# Side-chain replacements in a nanobody directed at RuvC

The site on the bacterial crossover junction endodeoxyribonuclease RuvC poses a mixed chemical problem: leucines and exposed strand backbone lie among acidic and basic side chains. A binder must cover nonpolar surface while compensating polar groups for the water they lose. All structures and binding effects described here were computed, not measured.

Target sequence: MLTLGIDPGLARIGYGVVSSDGDTVALLDYGCLETHPGTPYPDRLKYIYDSVRRLVRRYKPDAVALESLFFFRNARTVMKVSEARGVIVLAIGTCHVPAFEYTPQQVKQAVSSYGMESKKNVEIAVRQILGVEEHITPDDTADAIAIALCHTFTGAYREAVLAEETDDCSD

Starting nanobody: DVQLQASGGGSVQAGGSLRLSCVASQNIDDFNSMGWYRQVPGSQRERVALIWKDRSVYAGSVEGRFTISRDNAKNSIYLQMNNLKPEDSAVYYCRALRTRTYWGQGTQVTVSS

Predicted complex (target, then binder):
């Protein structure tokens, strides 16, 4: 199973590609998409849309995992991030790939419950799970890999349920 | 400890072909993935092709023209580049990922109009 994890954002969008064969997980690729605040806002959104579609078409994942937006402490900041997230969700939707959402708490719990590792450093937890010795930067990329791992650990049951679902062409 | 030796670059006219080779110092089944990246001066390295198990994926700009392959017996991966364009000119790097990212030294590809 191949999972593309995406950490939504406007200036930086992390992504990670994780495979699982049921016994092991492996990191296949990762990176970060960036947009500059000096670029006109519609052009930033178009770049995000095009780039996310390109990622999905490139890796042909079995699932895309996203982080949900639940906090609204800063309404102005939440508005722009929410708009960018909407564009990311739209891009995935045009690719006809199953998408799954996880809260920040679900993601953190999934990678932190692997042992006694500190709950304050997702990057360390991700590296320990995947056996990666190098630092994963920026933090947005490490977070995206954690989102992919969250789906890998919790979505295995959900994927089995989807696999048992008959193809209901009754539309 | 892992060494990747890339070769096969050169100069070619537009529409021509080249084949890049990357030899690893160990069994390539031990890597999670291997691939080819390229870099134009002043830009970041970009992903060209990635291979793992029986799957391969390509950047949109090279799909249909480039083919990545592996030969486990020779601990090698290859990039067959057909119908080359001037915009394909770059230094091409072999990459392998396991516990860390390993890079080859790069090989220059130059495509003339």

Numbering is sequential along each chain and follows no antibody scheme. Target residues are marked as RuvC's; all others are the nanobody's. Each round was compared with the parent sequence, the best design up to that point, and replacements were carried forward only where stated.

## Round 1: Asn32 to Ser

Asn32 in CDR1 rested against RuvC Ala26 and hydrogen-bonded to the backbone of RuvC Leu27. Its replacement was predicted to impair binding. Serine kept the hydrogen bond but lost the packing, suggesting that the longer reach of asparagine mattered.

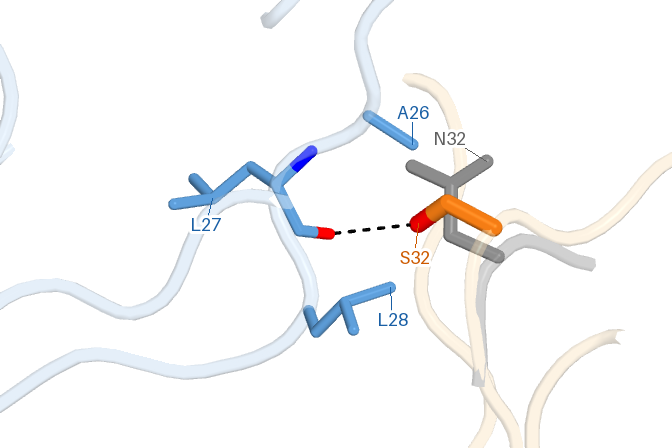
Asn32 to Ser beside RuvC Ala26, Leu27 and Leu28, with the old side chain gray, the new one orange and target residues blue. These views use one predicted model apiece and draw its polar contacts as dashes; the description keeps to bonds found in a majority of the models.

## Round 2: Met34 to Leu and Thr99 to Arg

Met34 in CDR1 had no consistent target contact, while Thr99 in CDR3 met RuvC Glu133 through packing and a backbone-to-backbone hydrogen bond. Predicted affinity was essentially unchanged. Leu34 stayed out of contact, and Arg99 added a salt bridge to RuvC Glu133 and a backbone bond to RuvC Glu134. The cost of desolvating and ordering arginine may have offset these gains.

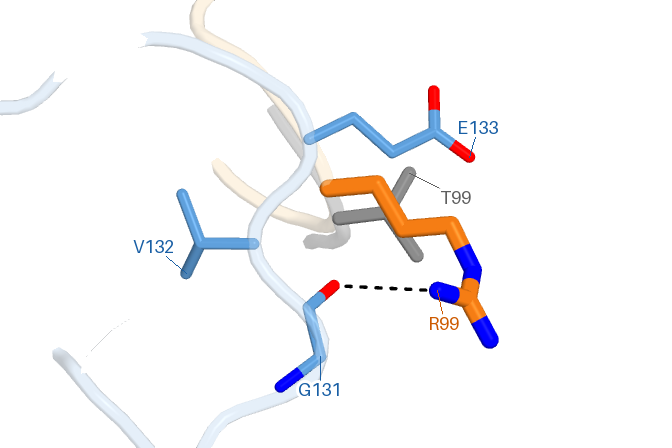
Thr99 to Arg near RuvC Gly131, Val132 and Glu133.

## Round 3: Leu50 to Ile and Arg100 to Lys

Leu50 in CDR2 grazed RuvC Leu28, Asp29 and Tyr59, and Arg100 in CDR3 lay against RuvC Glu134. The variant was expected to be a weaker binder. Ile50 packed against RuvC Asp29 and Lys100 preserved the arginine's packing, so the contacts did not explain the decline.

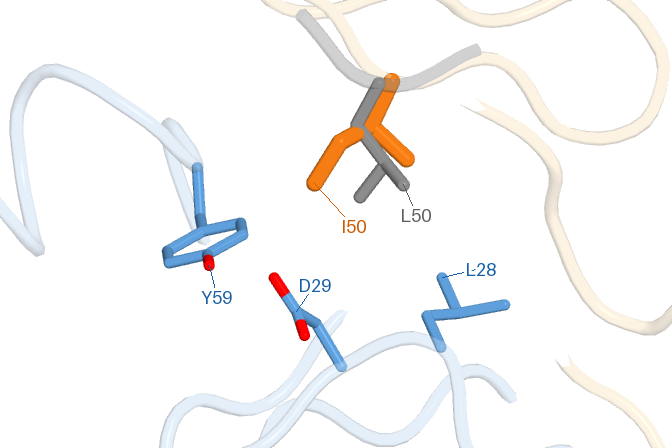
Leu50 to Ile with RuvC Leu28, Asp29 and Tyr59.

## Round 4: Ser33 to Leu

Ser33 in CDR1 sat against RuvC Leu28 and hydrogen-bonded to its backbone. Predicted affinity decreased sharply, and the nanobody could not be placed reliably. Leucine lacks a hydroxyl and was probably too bulky so near the target strand.

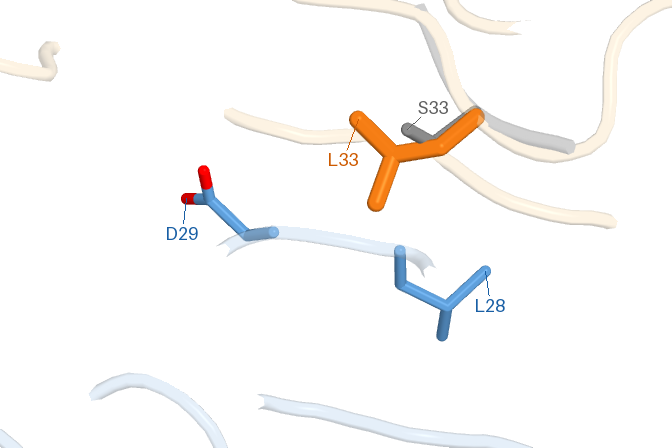
Ser33 to Leu, superimposed on the parent's pose, beside RuvC Leu28 and Asp29.

## Round 5: Ala59 to Thr and Leu97 to Gln

Ala59 in CDR2 made no lasting contact, whereas Leu97 in CDR3 covered RuvC Leu27 and Leu28. The predicted effect was strongly negative, with no dependable model of the complex. A polar amide facing two leucines was a plausible cause, although the replacements were not separated.

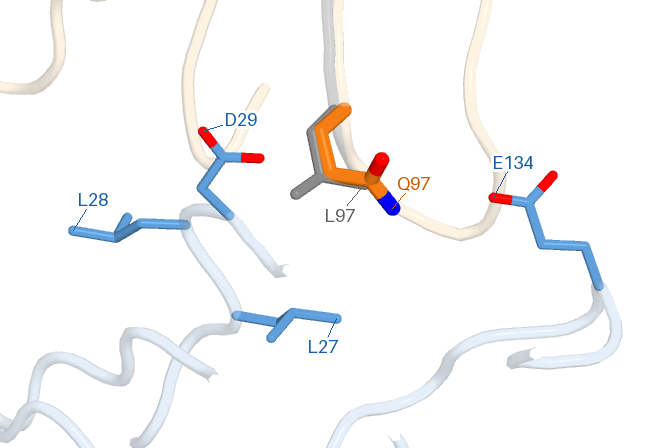
Leu97 to Gln with RuvC Leu27, Leu28, Asp29 and Glu134.

## Round 6: Leu50 to Thr and Lys53 to Arg

Both CDR2 residues made only glancing contacts, Leu50 with RuvC Leu28, Asp29 and Tyr59, and Lys53 with RuvC Asp21. This variant was predicted to bind more weakly. Its placement was uncertain; the smaller, more polar threonine may have contributed, but so may the arginine.

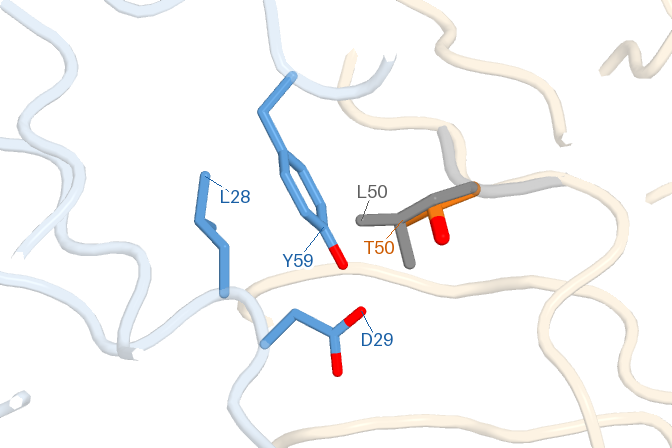
Leu50 to Thr, superimposed on the parent's pose, near RuvC Leu28, Asp29 and Tyr59.

## Round 7: Trp52 to Tyr and Thr101 to Ile

Trp52 in CDR2 lay across RuvC Leu2 and Leu28, and Thr101 in CDR3 hydrogen-bonded to RuvC Glu134 through both backbone and side chain. Together the replacements were predicted to impair binding severely. No clear binding geometry emerged. The smaller ring, the missing threonine hydroxyl or both could have been responsible.

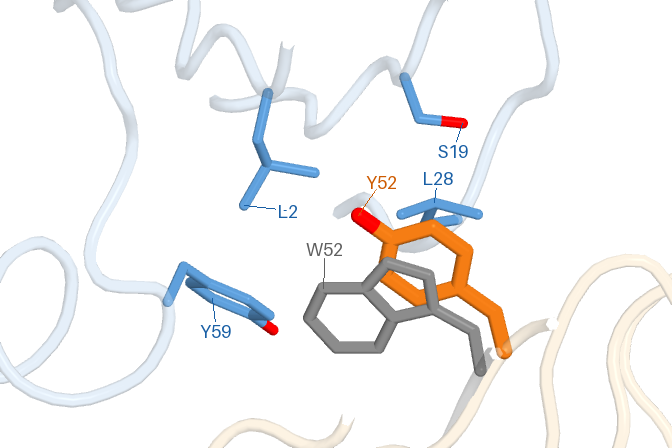
Trp52 to Tyr among RuvC Leu2, Ser19, Leu28 and Tyr59.

## Round 8: Arg98 to Gly

Arg98 in CDR3 had no regular partner on the target. Predicted affinity increased, and the replacement entered the parent sequence. Gly98 only brushed RuvC Val132, but Arg100 gained a salt bridge to RuvC Glu133. The backbone freedom of glycine may have let the loop settle against the acidic residues.

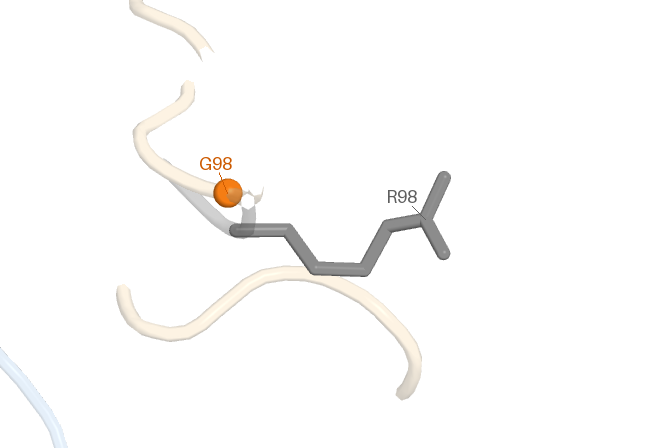
Arg98 to Gly, with no target residue near enough to be drawn.

## Round 9: Ala59 to Ile

Ala59 still lacked a stable target contact. The predicted effect of replacing it was neutral. Ile59 lightly touched RuvC Arg58 and Leu50 settled against RuvC Asp29, but Arg100 lost its salt bridge, so gains and losses may have cancelled.

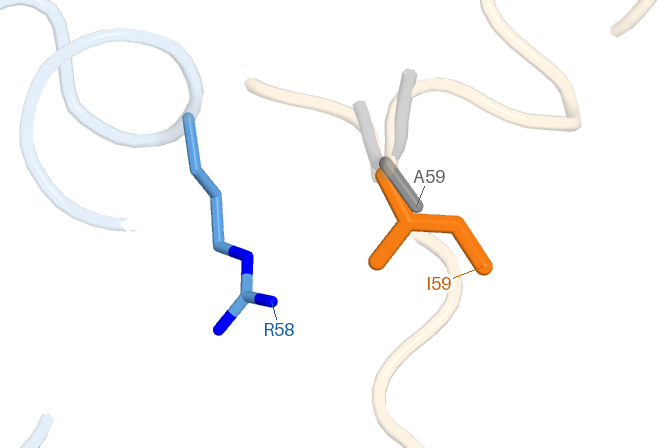
Ala59 to Ile near RuvC Arg58.

## Round 10: Arg95 to Asn and Thr99 to Lys

In CDR3, Arg95 formed a salt bridge with RuvC Asp29, and Thr99 had its packing and backbone bond with RuvC Glu133. The variant was expected to be a stronger binder, and both replacements were retained.

Asn95 made no persistent contact, while Lys99 kept the threonine's interactions and added a salt bridge to RuvC Glu133. Framework Arg47 lost a hydrogen bond to RuvC Tyr59 but also escaped the like charge of RuvC Arg58. Reduced repulsion may have helped; the new salt bridge alone was a doubtful explanation, since a similar one brought no net gain in round 2.

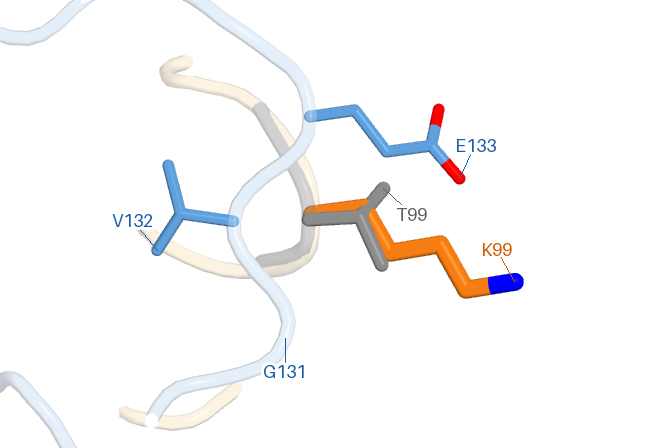
Thr99 to Lys beside RuvC Gly131, Val132 and Glu133.

## Round 11: Leu97 to Phe and Gly98 to Ser

Leu97 packed against RuvC Leu27 and Leu28, while Gly98 just reached RuvC Val132. Predicted affinity decreased greatly, and the complex was poorly defined. The aromatic ring may have fitted badly, or serine may have restricted the loop.

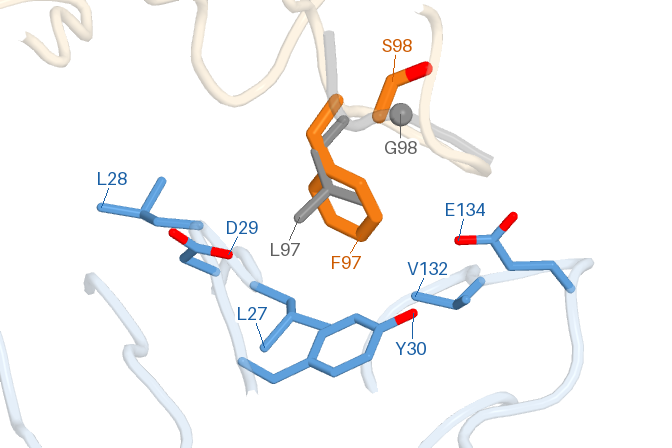
Leu97 to Phe and Gly98 to Ser with RuvC Leu27 through Tyr30, Val132 and Glu134.

## Round 12: Leu97 to Val

Leu97, the partner of RuvC Leu27 and Leu28, was here replaced alone. A much weaker binder was expected, and no reliable pose was found. Valine is also nonpolar but is shorter and branches nearer the backbone, implying that this position depended on reach and shape.

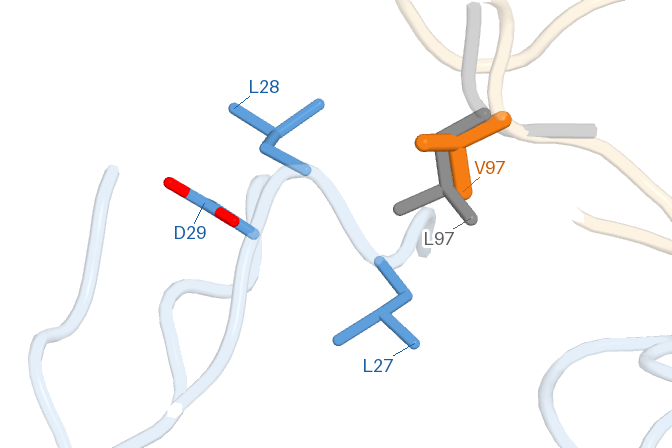
Leu97 to Val beside RuvC Leu27, Leu28 and Asp29.

## Round 13: Ala59 to Ile

Ala59, without a consistent contact, was replaced as in round 9, now in a parent sequence containing Asn95 and Lys99. The variant was predicted to bind more tightly and became the parent sequence. Ile59 packed against RuvC Arg58, plausibly along the nonpolar stem of that side chain. The changes around this arginine in round 10 may have allowed the closer fit.

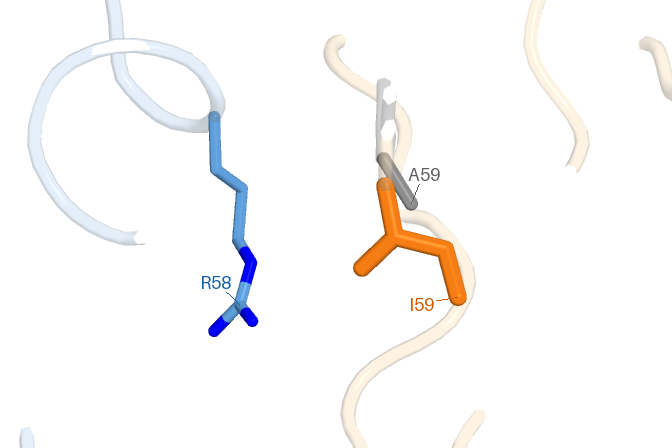
Ala59 to Ile alongside RuvC Arg58.

## Round 14: Ser56 to Ala

Ser56 in CDR2 did not steadily engage the target. The replacement was predicted to leave binding about the same. Alanine made no regular contact either, suggesting that the hydroxyl was dispensable.

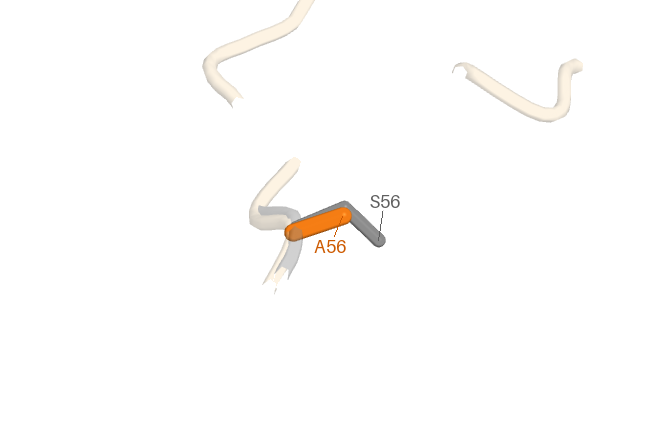
Ser56 to Ala, with no target residue close enough to appear.

## Round 15: Ile59 to Gln

Ile59 rested on RuvC Arg58. Its replacement had a large negative predicted effect. Gln59 lost that contact, Arg47 again approached the like charge of RuvC Arg58, and Lys99 lost its salt bridge to RuvC Glu133. Nonpolar packing here therefore seemed to help position the wider interface.

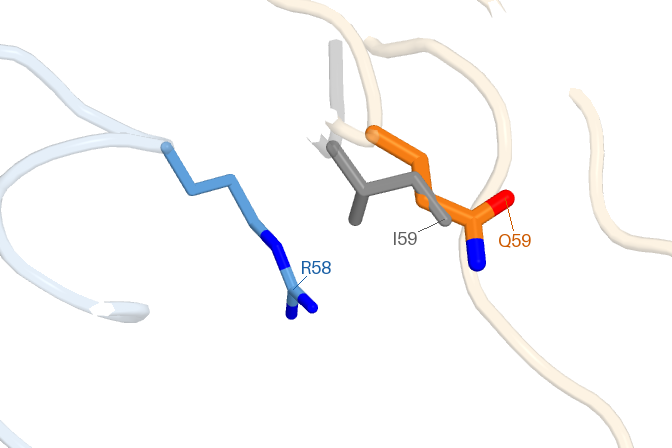
Ile59 to Gln near RuvC Arg58.

## Round 16: Asn32 to Met

Asn32 still touched RuvC Ala26 and hydrogen-bonded to the RuvC Leu27 backbone. The methionine variant was predicted to bind far more weakly, and its orientation was unresolved. Unlike serine, methionine cannot supply a comparable side-chain hydrogen bond, which may explain the larger penalty than in round 1.

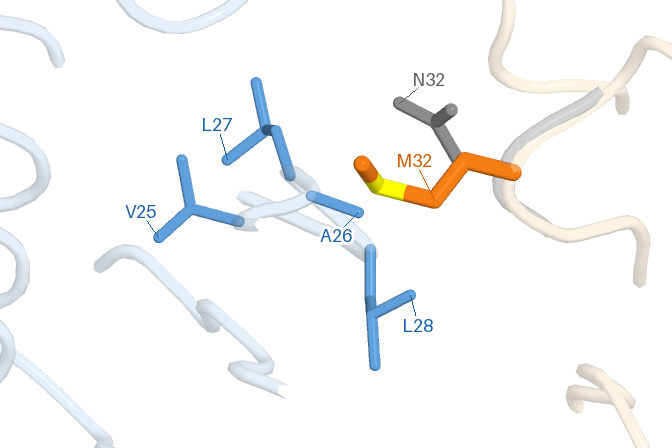
Asn32 to Met, superimposed on the parent's pose, beside RuvC Val25 through Leu28.

## The resulting design and the preferences of the site

The best design came from round 13 and combined Arg95 to Asn, Arg98 to Gly, Thr99 to Lys and Ala59 to Ile. It was predicted to bind far more tightly than the starting nanobody, with a confidently modelled interface.

Final sequence: DVQLQASGGGSVQAGGSLRLSCVASQNIDDFNSMGWYRQVPGSQRERVALIWKDRSVYIGSVEGRFTISRDNAKNSIYLQMNNLKPEDSAVYYCNALGKRTYWGQGTQVTVSS

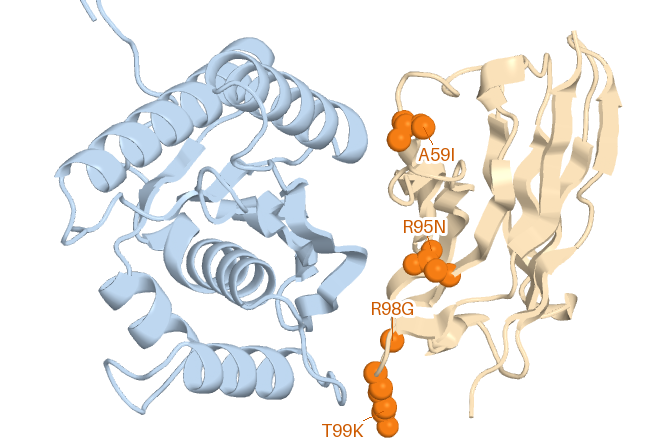
The whole final complex, with RuvC pale blue, the nanobody pale orange and side chains that differ from the start as orange spheres.

The predictions favored a close fit to the RuvC strand from Ala26 to Tyr30: compact polar Asn32 and Ser33 for its backbone, and Leu97 for its leucines. Trp52 on the nonpolar patch and Thr101 at RuvC Glu134 also appeared worth keeping, although they were only replaced together. At the edges, the models favored nonpolar Ile59 against RuvC Arg58, once Asn95 and Lys99 were present, and flexible Gly98 preceding basic Lys99 and Arg100 at RuvC Glu133. Arg47, Lys53 and Glu63 formed further salt bridges with RuvC Asp29, Asp21 and Lys60, respectively, though none was tested in isolation.

The predictions argued against large nonpolar side chains at nanobody positions 32 and 33, departures from leucine at 97 and glutamine at 59. They also cautioned against assuming that an added salt bridge would raise predicted affinity, or that a replacement neutral in one sequence would stay neutral in another.